# Substitutions in a nanobody modelled against a bacterial regulator of autolytic activity

The starting design was a nanobody seated on a mostly helical surface of its target, a bacterial regulator of autolytic activity. All structures and binding effects described here were computed, not measured.

Target: MKTQTRREIGTQLSFALYGAASRMNRLHKPFLAPLGLTFPQYLVMLELFNETPRTVGDLGGKLGMDTGTITPVLKRLEAAGRVRRTRDRTDERRVLITLTDEGRALQDALWRITDNIKSACRLSDAKLEELRDTLNDFAHPADR

Starting design: EVQLVESGGGLVQAGGSLRLSCVASGILISKYVMAWYRQPPGNERDWVATIYRTKIRYADSVKGRFTVSRDNAKNTLYLQMNSLEPEDTATYYCWDLYGNIWGQGTLVTVSS

Predicted complex (target, then binder):
């Protein structure tokens, strides 16, 4: 058995990414569960606070979710009274997403969750920024 | 300084009722997400109920038996617990989501 030249799981990027994503979900759950939100629903709400109305396609593109992934998320948010889905009057092939009054009322709480998670990560602001930039470069490689 | 102080716990027979109080200082509970949690002996904290603006949400295990209310003039959150069962035995905490602040808890013991 090789003891030094094996590809140890601890040196694999895929394992590191899996572990980091799993921990982020665990960090969010105590804050999201009392609000009745899943992590994907939380991401959708955060993006809608930045810009609304949005098409389903625009939201999916921004969040890296295809139609089959984001549509169930949006349906559950609508059933919970947080968003409204309507057909675009100018193009009935498009569905527009807007915030309800109840959805808009969550903005301060969800922005506070973002702050609380940052504190719970136990990384300096400099290390968090470096990590985010590296992950963004990895996920969205530049054309040049 | 934000502080949350729970009270009203005690020993009660199954089928009985208790009302817990959480007195807040340093924040206005009417403006924030407040929640009740409980920690059964030897277990993790479990969510019980949340109040935010006009919305109240309950865990399925307590729905219909527990009621959350608040008195804004006294800055106090309440948990009315009816039809208590031995499984409701736990230390009950109130929680401020915004500051991530917990009270010290109040023990509820339900005997059969």
């Amino acid at each position: 058995m090789k003891t030094q030249t094996r590809r140890e799981i601890g040196t694999q990027l895929s394992f590191a990414l899996y572990g980091a994503a799993s921990r982020m979900n665990r960090l969010h759950k105590p804050f999201l569960a009392p609000l009745g939100l899943t992590f994907p629903q939380y991401l959708v709400m955060l993006e809608l606070f930045n810009e609304t109305p949005r098409t389903v396609g625009d939201l999916g593109g921004k969040l890296g979710m295809d139609t089959g992934t984001i549509t169930p998320v949006l349906k559950r948010l609508e059933a919970a009274g947080r968003v409204r889905r309507t057909r675009d009057r100018t193009d009935e092939r498009r569905v527009l997403i807007t915030l309800t009054d109840e959805g808009r009322a969550l903005q301060d709480a969800l922005w506070r969750i973002t702050d609380n998670i940052k504190s719970a990560c136990r990384l300096s602001d400099a290390k968090l920024e470096e990590l985010r930039d590296t992950l963004n470069d990895f996920a969205h490689p530049a054309d040049r | 300084e934000v502080q949350l102080v729970e009270s009203g716990g005690g020993l009660v027979q199954a089928g009985g009722s208790l009302r817990l109080s959480c007195v807040a200082s340093g924040i206005l509970i009417s403006k924030y997400v407040m929640a009740w949690y409980r920690q059964p002996p030897g277990n993790e904290r479990d969510w019980v109920a949340t109040i935010y603006r006009t919305k109240i949400r309950y865990a399925d295990s307590v729905k219909g038996r527990f009621t959350v209310s608040r008195d804004n003039a006294k800055n106090t959150l309440y948990l009315q617990m009816n039809s208590l069962e031995p499984e409701d035995t736990a230390t009950y905490y109130c929680w401020d989501l915004y500051g991530n602040i917990w009270g010290q808890g109040t023990l509820v013991t339900v005997s059969s």

Residues are numbered sequentially along each chain, without an antibody scheme. The binder's CDR loops and framework residues Y37 and W47 gathered around target P30 to L35. CDR2 also reached target E102, A105 and L106, while CDR3 lay along the helix from D108 to N116.

## 1. Y52W and L97I

Binder Y52 in CDR2 touched target A105 and L106 and hydrogen-bonded to the A105 backbone. L97 in CDR3 rested on target L35 and I113, its backbone bonding to N116. With both replaced, predicted binding was far weaker. No reliable pose emerged, so the bulkier ring and the altered branching could not be judged separately.

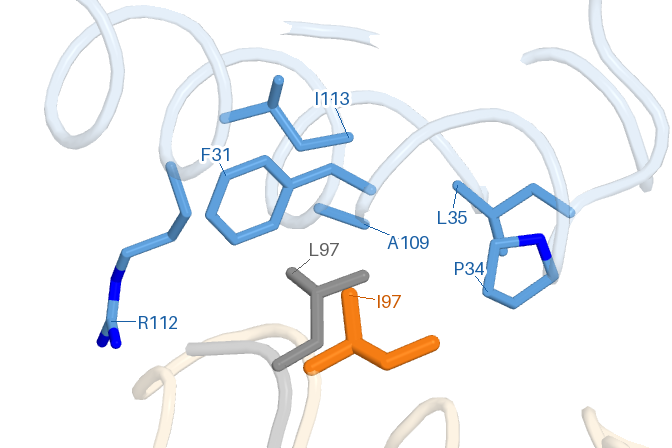
L97I near target F31, L35 and I113, with the old side chain gray, the new one orange and target residues blue. Throughout, dashed lines are the polar contacts of just the one model drawn; the text goes by what most predictions agree on, which may be fewer bonds.

## 2. R53K and R57N

In CDR2, R53 touched target A105, while R57 lay against target L35 and hydrogen-bonded to the A33 and P34 backbone. The substitutions were predicted to diminish binding greatly, and the candidate could not be placed with confidence. Asparagine may have been too short to reach that backbone, although R53K could also have contributed.

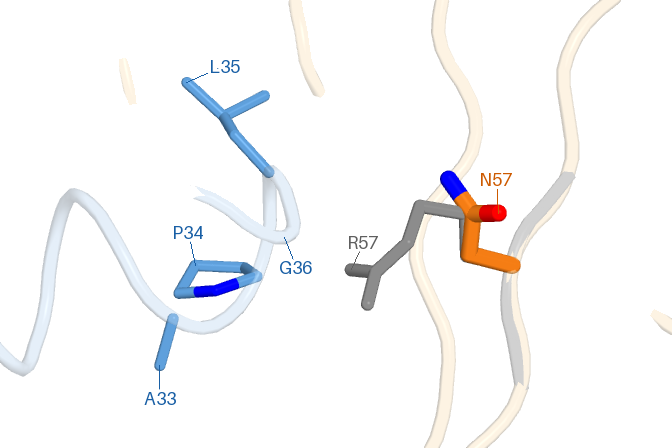
R57N, overlaid on the earlier pose, beside target A33, P34 and L35.

## 3. W95F

W95 in CDR3 sat against target F31 and P34. The modelled interface improved with phenylalanine, making this candidate the best design so far. F95 kept only the F31 contact, but binder A35, Y37 and W47 gained packing against target P34, P30 and A33, respectively. The smaller ring probably let its neighbors settle closer, outweighing some lost CDR2 packing.

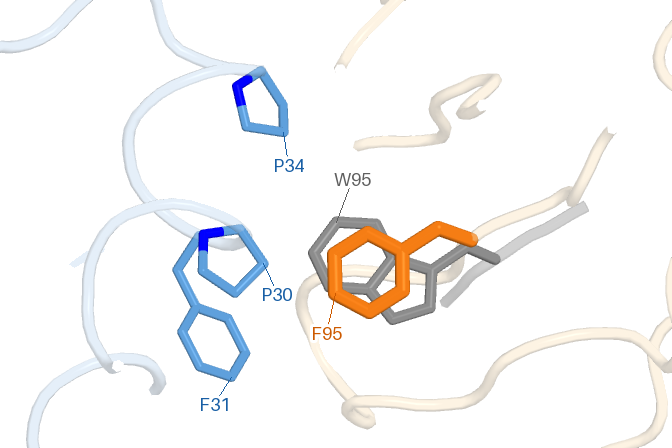
W95F beside target P30, F31 and P34.

## 4. T50Y and Y98M

T50 in CDR2 touched target P34 and hydrogen-bonded to its backbone; Y98 in CDR3 leaned on target D108 and R112. Predicted affinity was lower than for the best design so far. Although M98 kept those contacts and added others, Y50 lost the hydrogen bond. It also reached target L35 as binder V33 and L97 left it, suggesting crowding, though neither substitution was isolated.

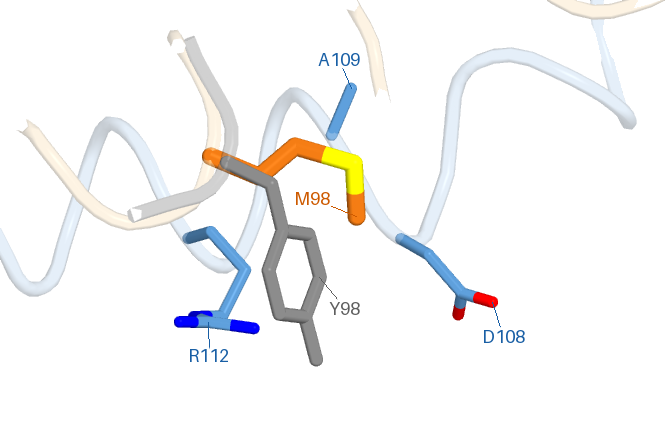
Y98M against target D108, A109 and R112.

## 5. Y52L and Y98F

Binder Y52 bonded to the target A105 backbone and touched L106, while Y98 met target D108 and R112. Replacing both tyrosines was predicted to weaken binding sharply. Without a dependable pose, loss of the Y52 hydrogen bond remained only a possible cause.

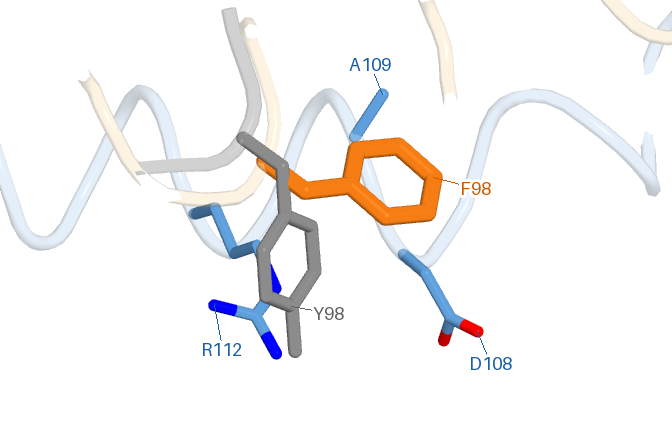
Y98F with target D108, A109 and R112.

## 6. R57N and Y98M

This candidate changed binder R57, which bonded to the target backbone at A33 and P34, and Y98, which touched target D108 and R112. Predicted binding was much weaker, and the pose was uncertain. Both candidates carrying R57N had now behaved this way, suggesting a need for arginine's reach without proving it.

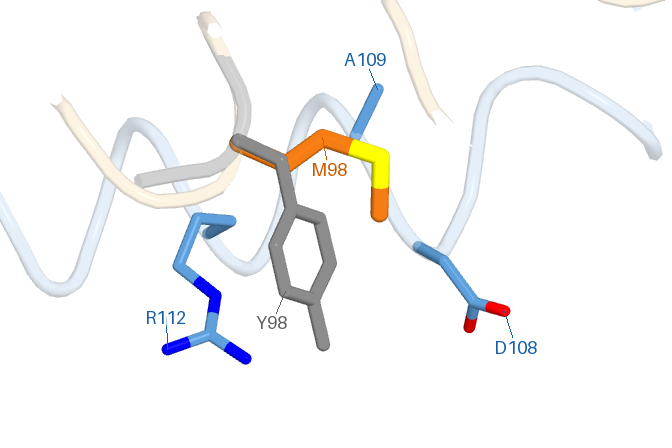
Y98M alongside target D108, A109 and R112.

## 7. T54K and I56Q

Neither T54 nor I56 in CDR2 touched the target consistently. Together, the substitutions were predicted to strengthen binding, and both were carried forward. The new side chains also made no lasting contact, although binder R57 regained its packing against target L35. An indirect adjustment of the loop was plausible.

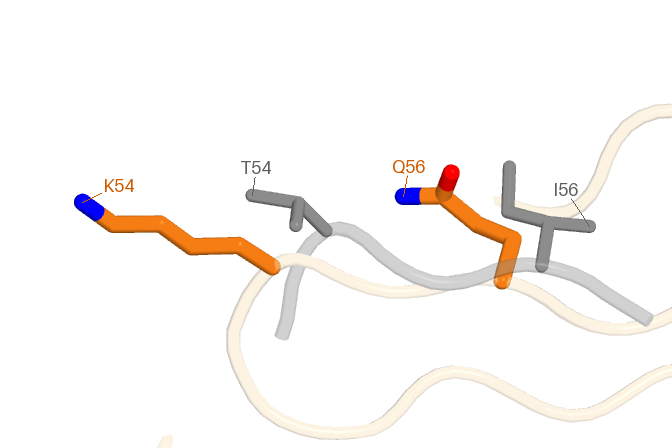
T54K and I56Q, with no target residue close enough to draw.

## 8. I29F and K31D

I29 and K31 in CDR1 had no stable partners on the target. Predicted affinity was higher with the pair replaced, and the candidate became the best design so far. F29 and D31 stayed off the interface. Binder Y52 gained packing on target L106, while K55 and L97 lost packing on target E102 and P34, respectively. These shifts did not clearly explain the gain.

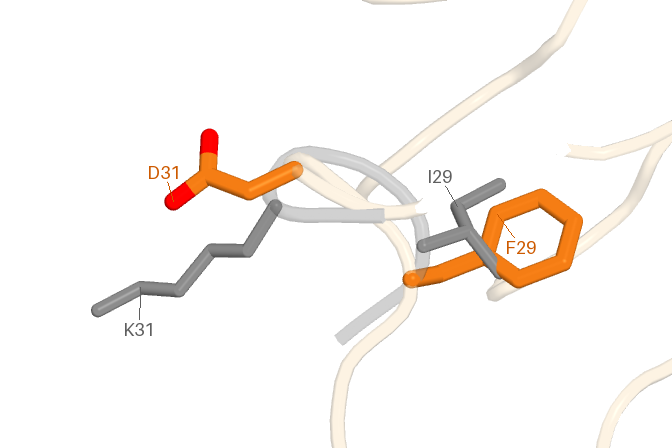
I29F and K31D, with no target residue in drawing range.

## 9. Y98F

Binder Y98 now lay across target D108, A109 and R112, its backbone hydrogen-bonding to R112 and N116. Removing the hydroxyl left predicted binding essentially unchanged, and tyrosine was retained. F98 reproduced all these contacts, suggesting that the ring mattered more than the hydroxyl and that Y52L was the likelier liability in candidate 5.

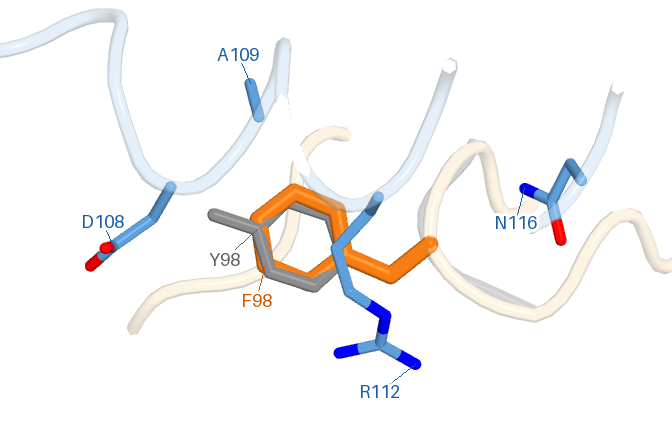
Y98F beside target D108, A109, R112 and N116.

## 10. S30D

S30 in CDR1 made no persistent target contact. Predicted affinity was about the same with aspartate, which was not adopted. D30 found no partner either, and neighboring binder D31 came near the like-charged target D108 without evident net cost.

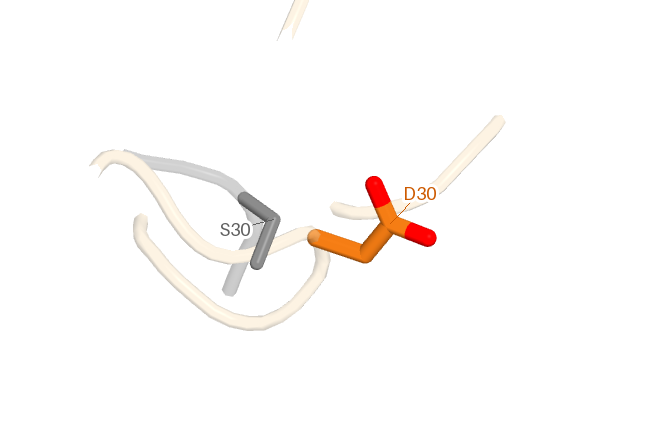
S30D, with no target residue near enough to show.

## 11. Y98H

Histidine replaced binder Y98, whose ring covered target D108, A109 and R112. The modelled interface deteriorated severely. H98 hydrogen-bonded to D108 but lost the R112 packing and the backbone bonds to R112 and N116; binder L97 also lost its bond to N116. A smaller, more polar ring apparently could not hold CDR3 along this helix.

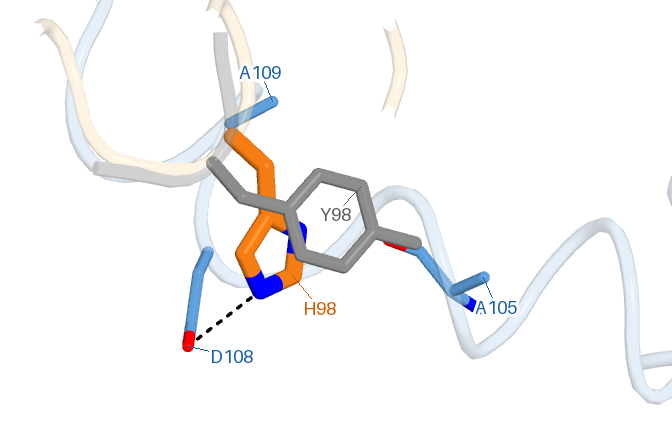
Y98H near target A105, D108 and A109, with the old binder overlaid on the new pose.

## 12. F95Y

Binder F95 rested against target F31. Adding a hydroxyl was predicted to diminish binding greatly. Y95 still touched F31, but binder A35 and L97 lost their packing on target P34 and L35. Binder Y98 gained a hydrogen bond to target R112 while losing its backbone bond to N116. As with tryptophan, a side chain larger and more polar than phenylalanine seemed to fit less well.

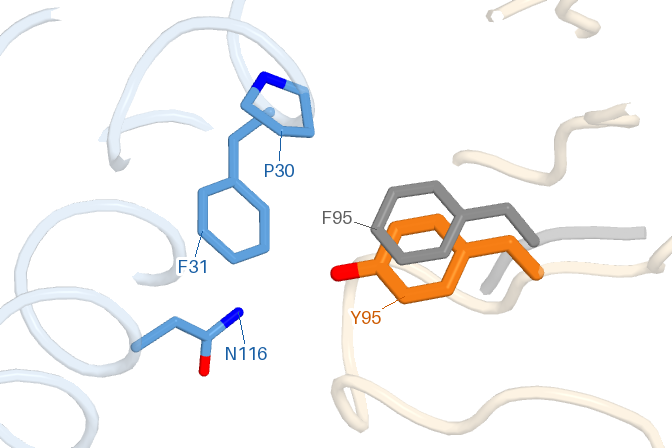
F95Y among target P30, F31 and N116.

## 13. Y32T

Y32 in CDR1 lacked any sustained contact with the target. Threonine was predicted to boost binding and was carried forward. T32 did not engage the target itself, but binder R53 formed a salt bridge with target D108, and Y52 shifted from target L106 to A109. Removing the bulky ring may have given CDR2 room to move.

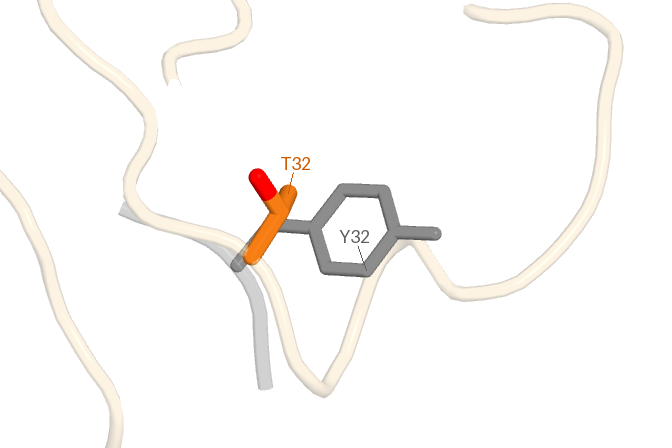
Y32T, with no target residue close enough to appear.

## 14. Y98L

Binder Y98 spanned target D108, A109 and R112, hydrogen-bonding to the A109 backbone and, through its own backbone, to N116. With leucine, predicted affinity was far lower. L98 lost the D108 contact and the A109 bond, while binder R53 lost its salt bridge and Y52 its bond to target A105. Hydrophobicity alone seemed no substitute for a broad, flat ring.

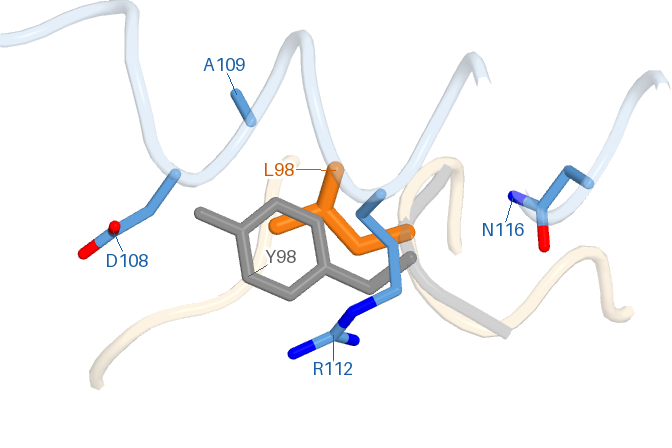
Y98L against target D108, A109, R112 and N116.

## 15. L28F and Y98I

L28 in CDR1 had no regular target contact, whereas Y98 engaged target D108, A109, R112 and N116. Predicted binding was much weaker for this candidate, which had no trustworthy pose. Losing the ring at binder position 98 was a plausible cause, given the leucine result, but L28F could not be excluded.

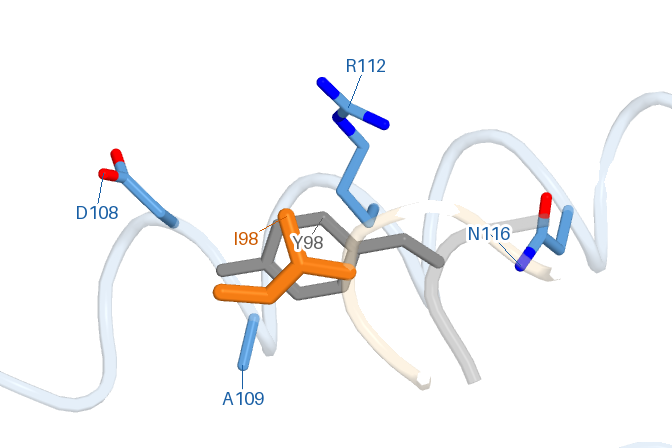
Y98I near target D108, A109, R112 and N116.

## 16. V33I

V33 in CDR1 nestled against target L35. The modelled interface deteriorated with isoleucine. I33 only grazed target L35 and A109, binder Y52 lost its hold on target A105 and A109, and the R53 salt bridge disappeared. The extra carbon may have nudged CDR2 away from the helix.

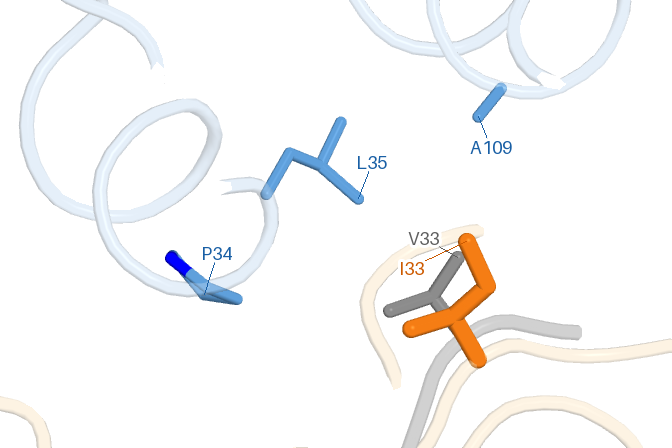
V33I beside target P34, L35 and A109.

## The final design and what the target favored

Candidate 13 was the best overall, combining I29F, K31D, Y32T, T54K, I56Q and W95F. Its interface was modelled with confidence, and its predicted binding was far stronger than that of the starting design.

Final design: EVQLVESGGGLVQAGGSLRLSCVASGILFSDTVMAWYRQPPGNERDWVATIYRKKQRYADSVKGRFTVSRDNAKNTLYLQMNSLEPEDTATYYCFDLYGNIWGQGTLVTVSS

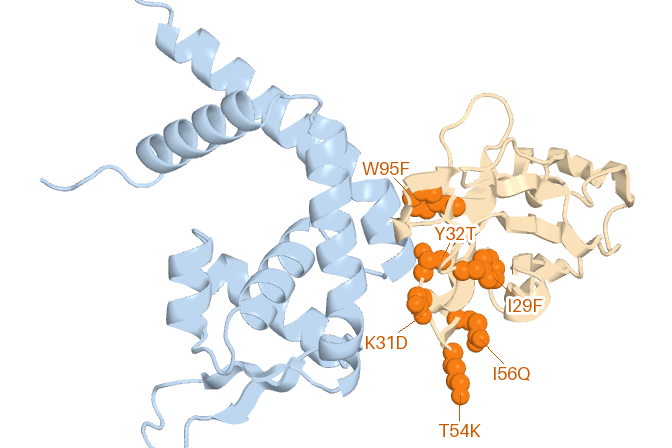
The final complex, with the target pale blue, the binder pale orange and side chains that differ from the start as orange spheres.

The predictions favored a close hydrophobic fit around target P30, F31, P34 and L35, supplied chiefly by binder V33, A35, Y37, W47, F95 and L97. Hydrogen-bond donors at binder Y37, T50, Y52 and R57 engaged the target backbone, while K55 and R53 paired with target E102 and D108. Most of these roles were inferred from contacts and not tested singly. Along target D108 to R112, binder position 98 did best as tyrosine or phenylalanine, with the CDR3 backbone bonding to target N116. Changes just outside the interface also helped, including a small residue at binder position 32.

The predictions disfavored extra bulk at binder positions 33 and 95 and histidine or leucine at 98. Replacing binder T50, Y52, R53, R57 or L97 also accompanied weaker predicted binding, although each was changed only alongside another substitution.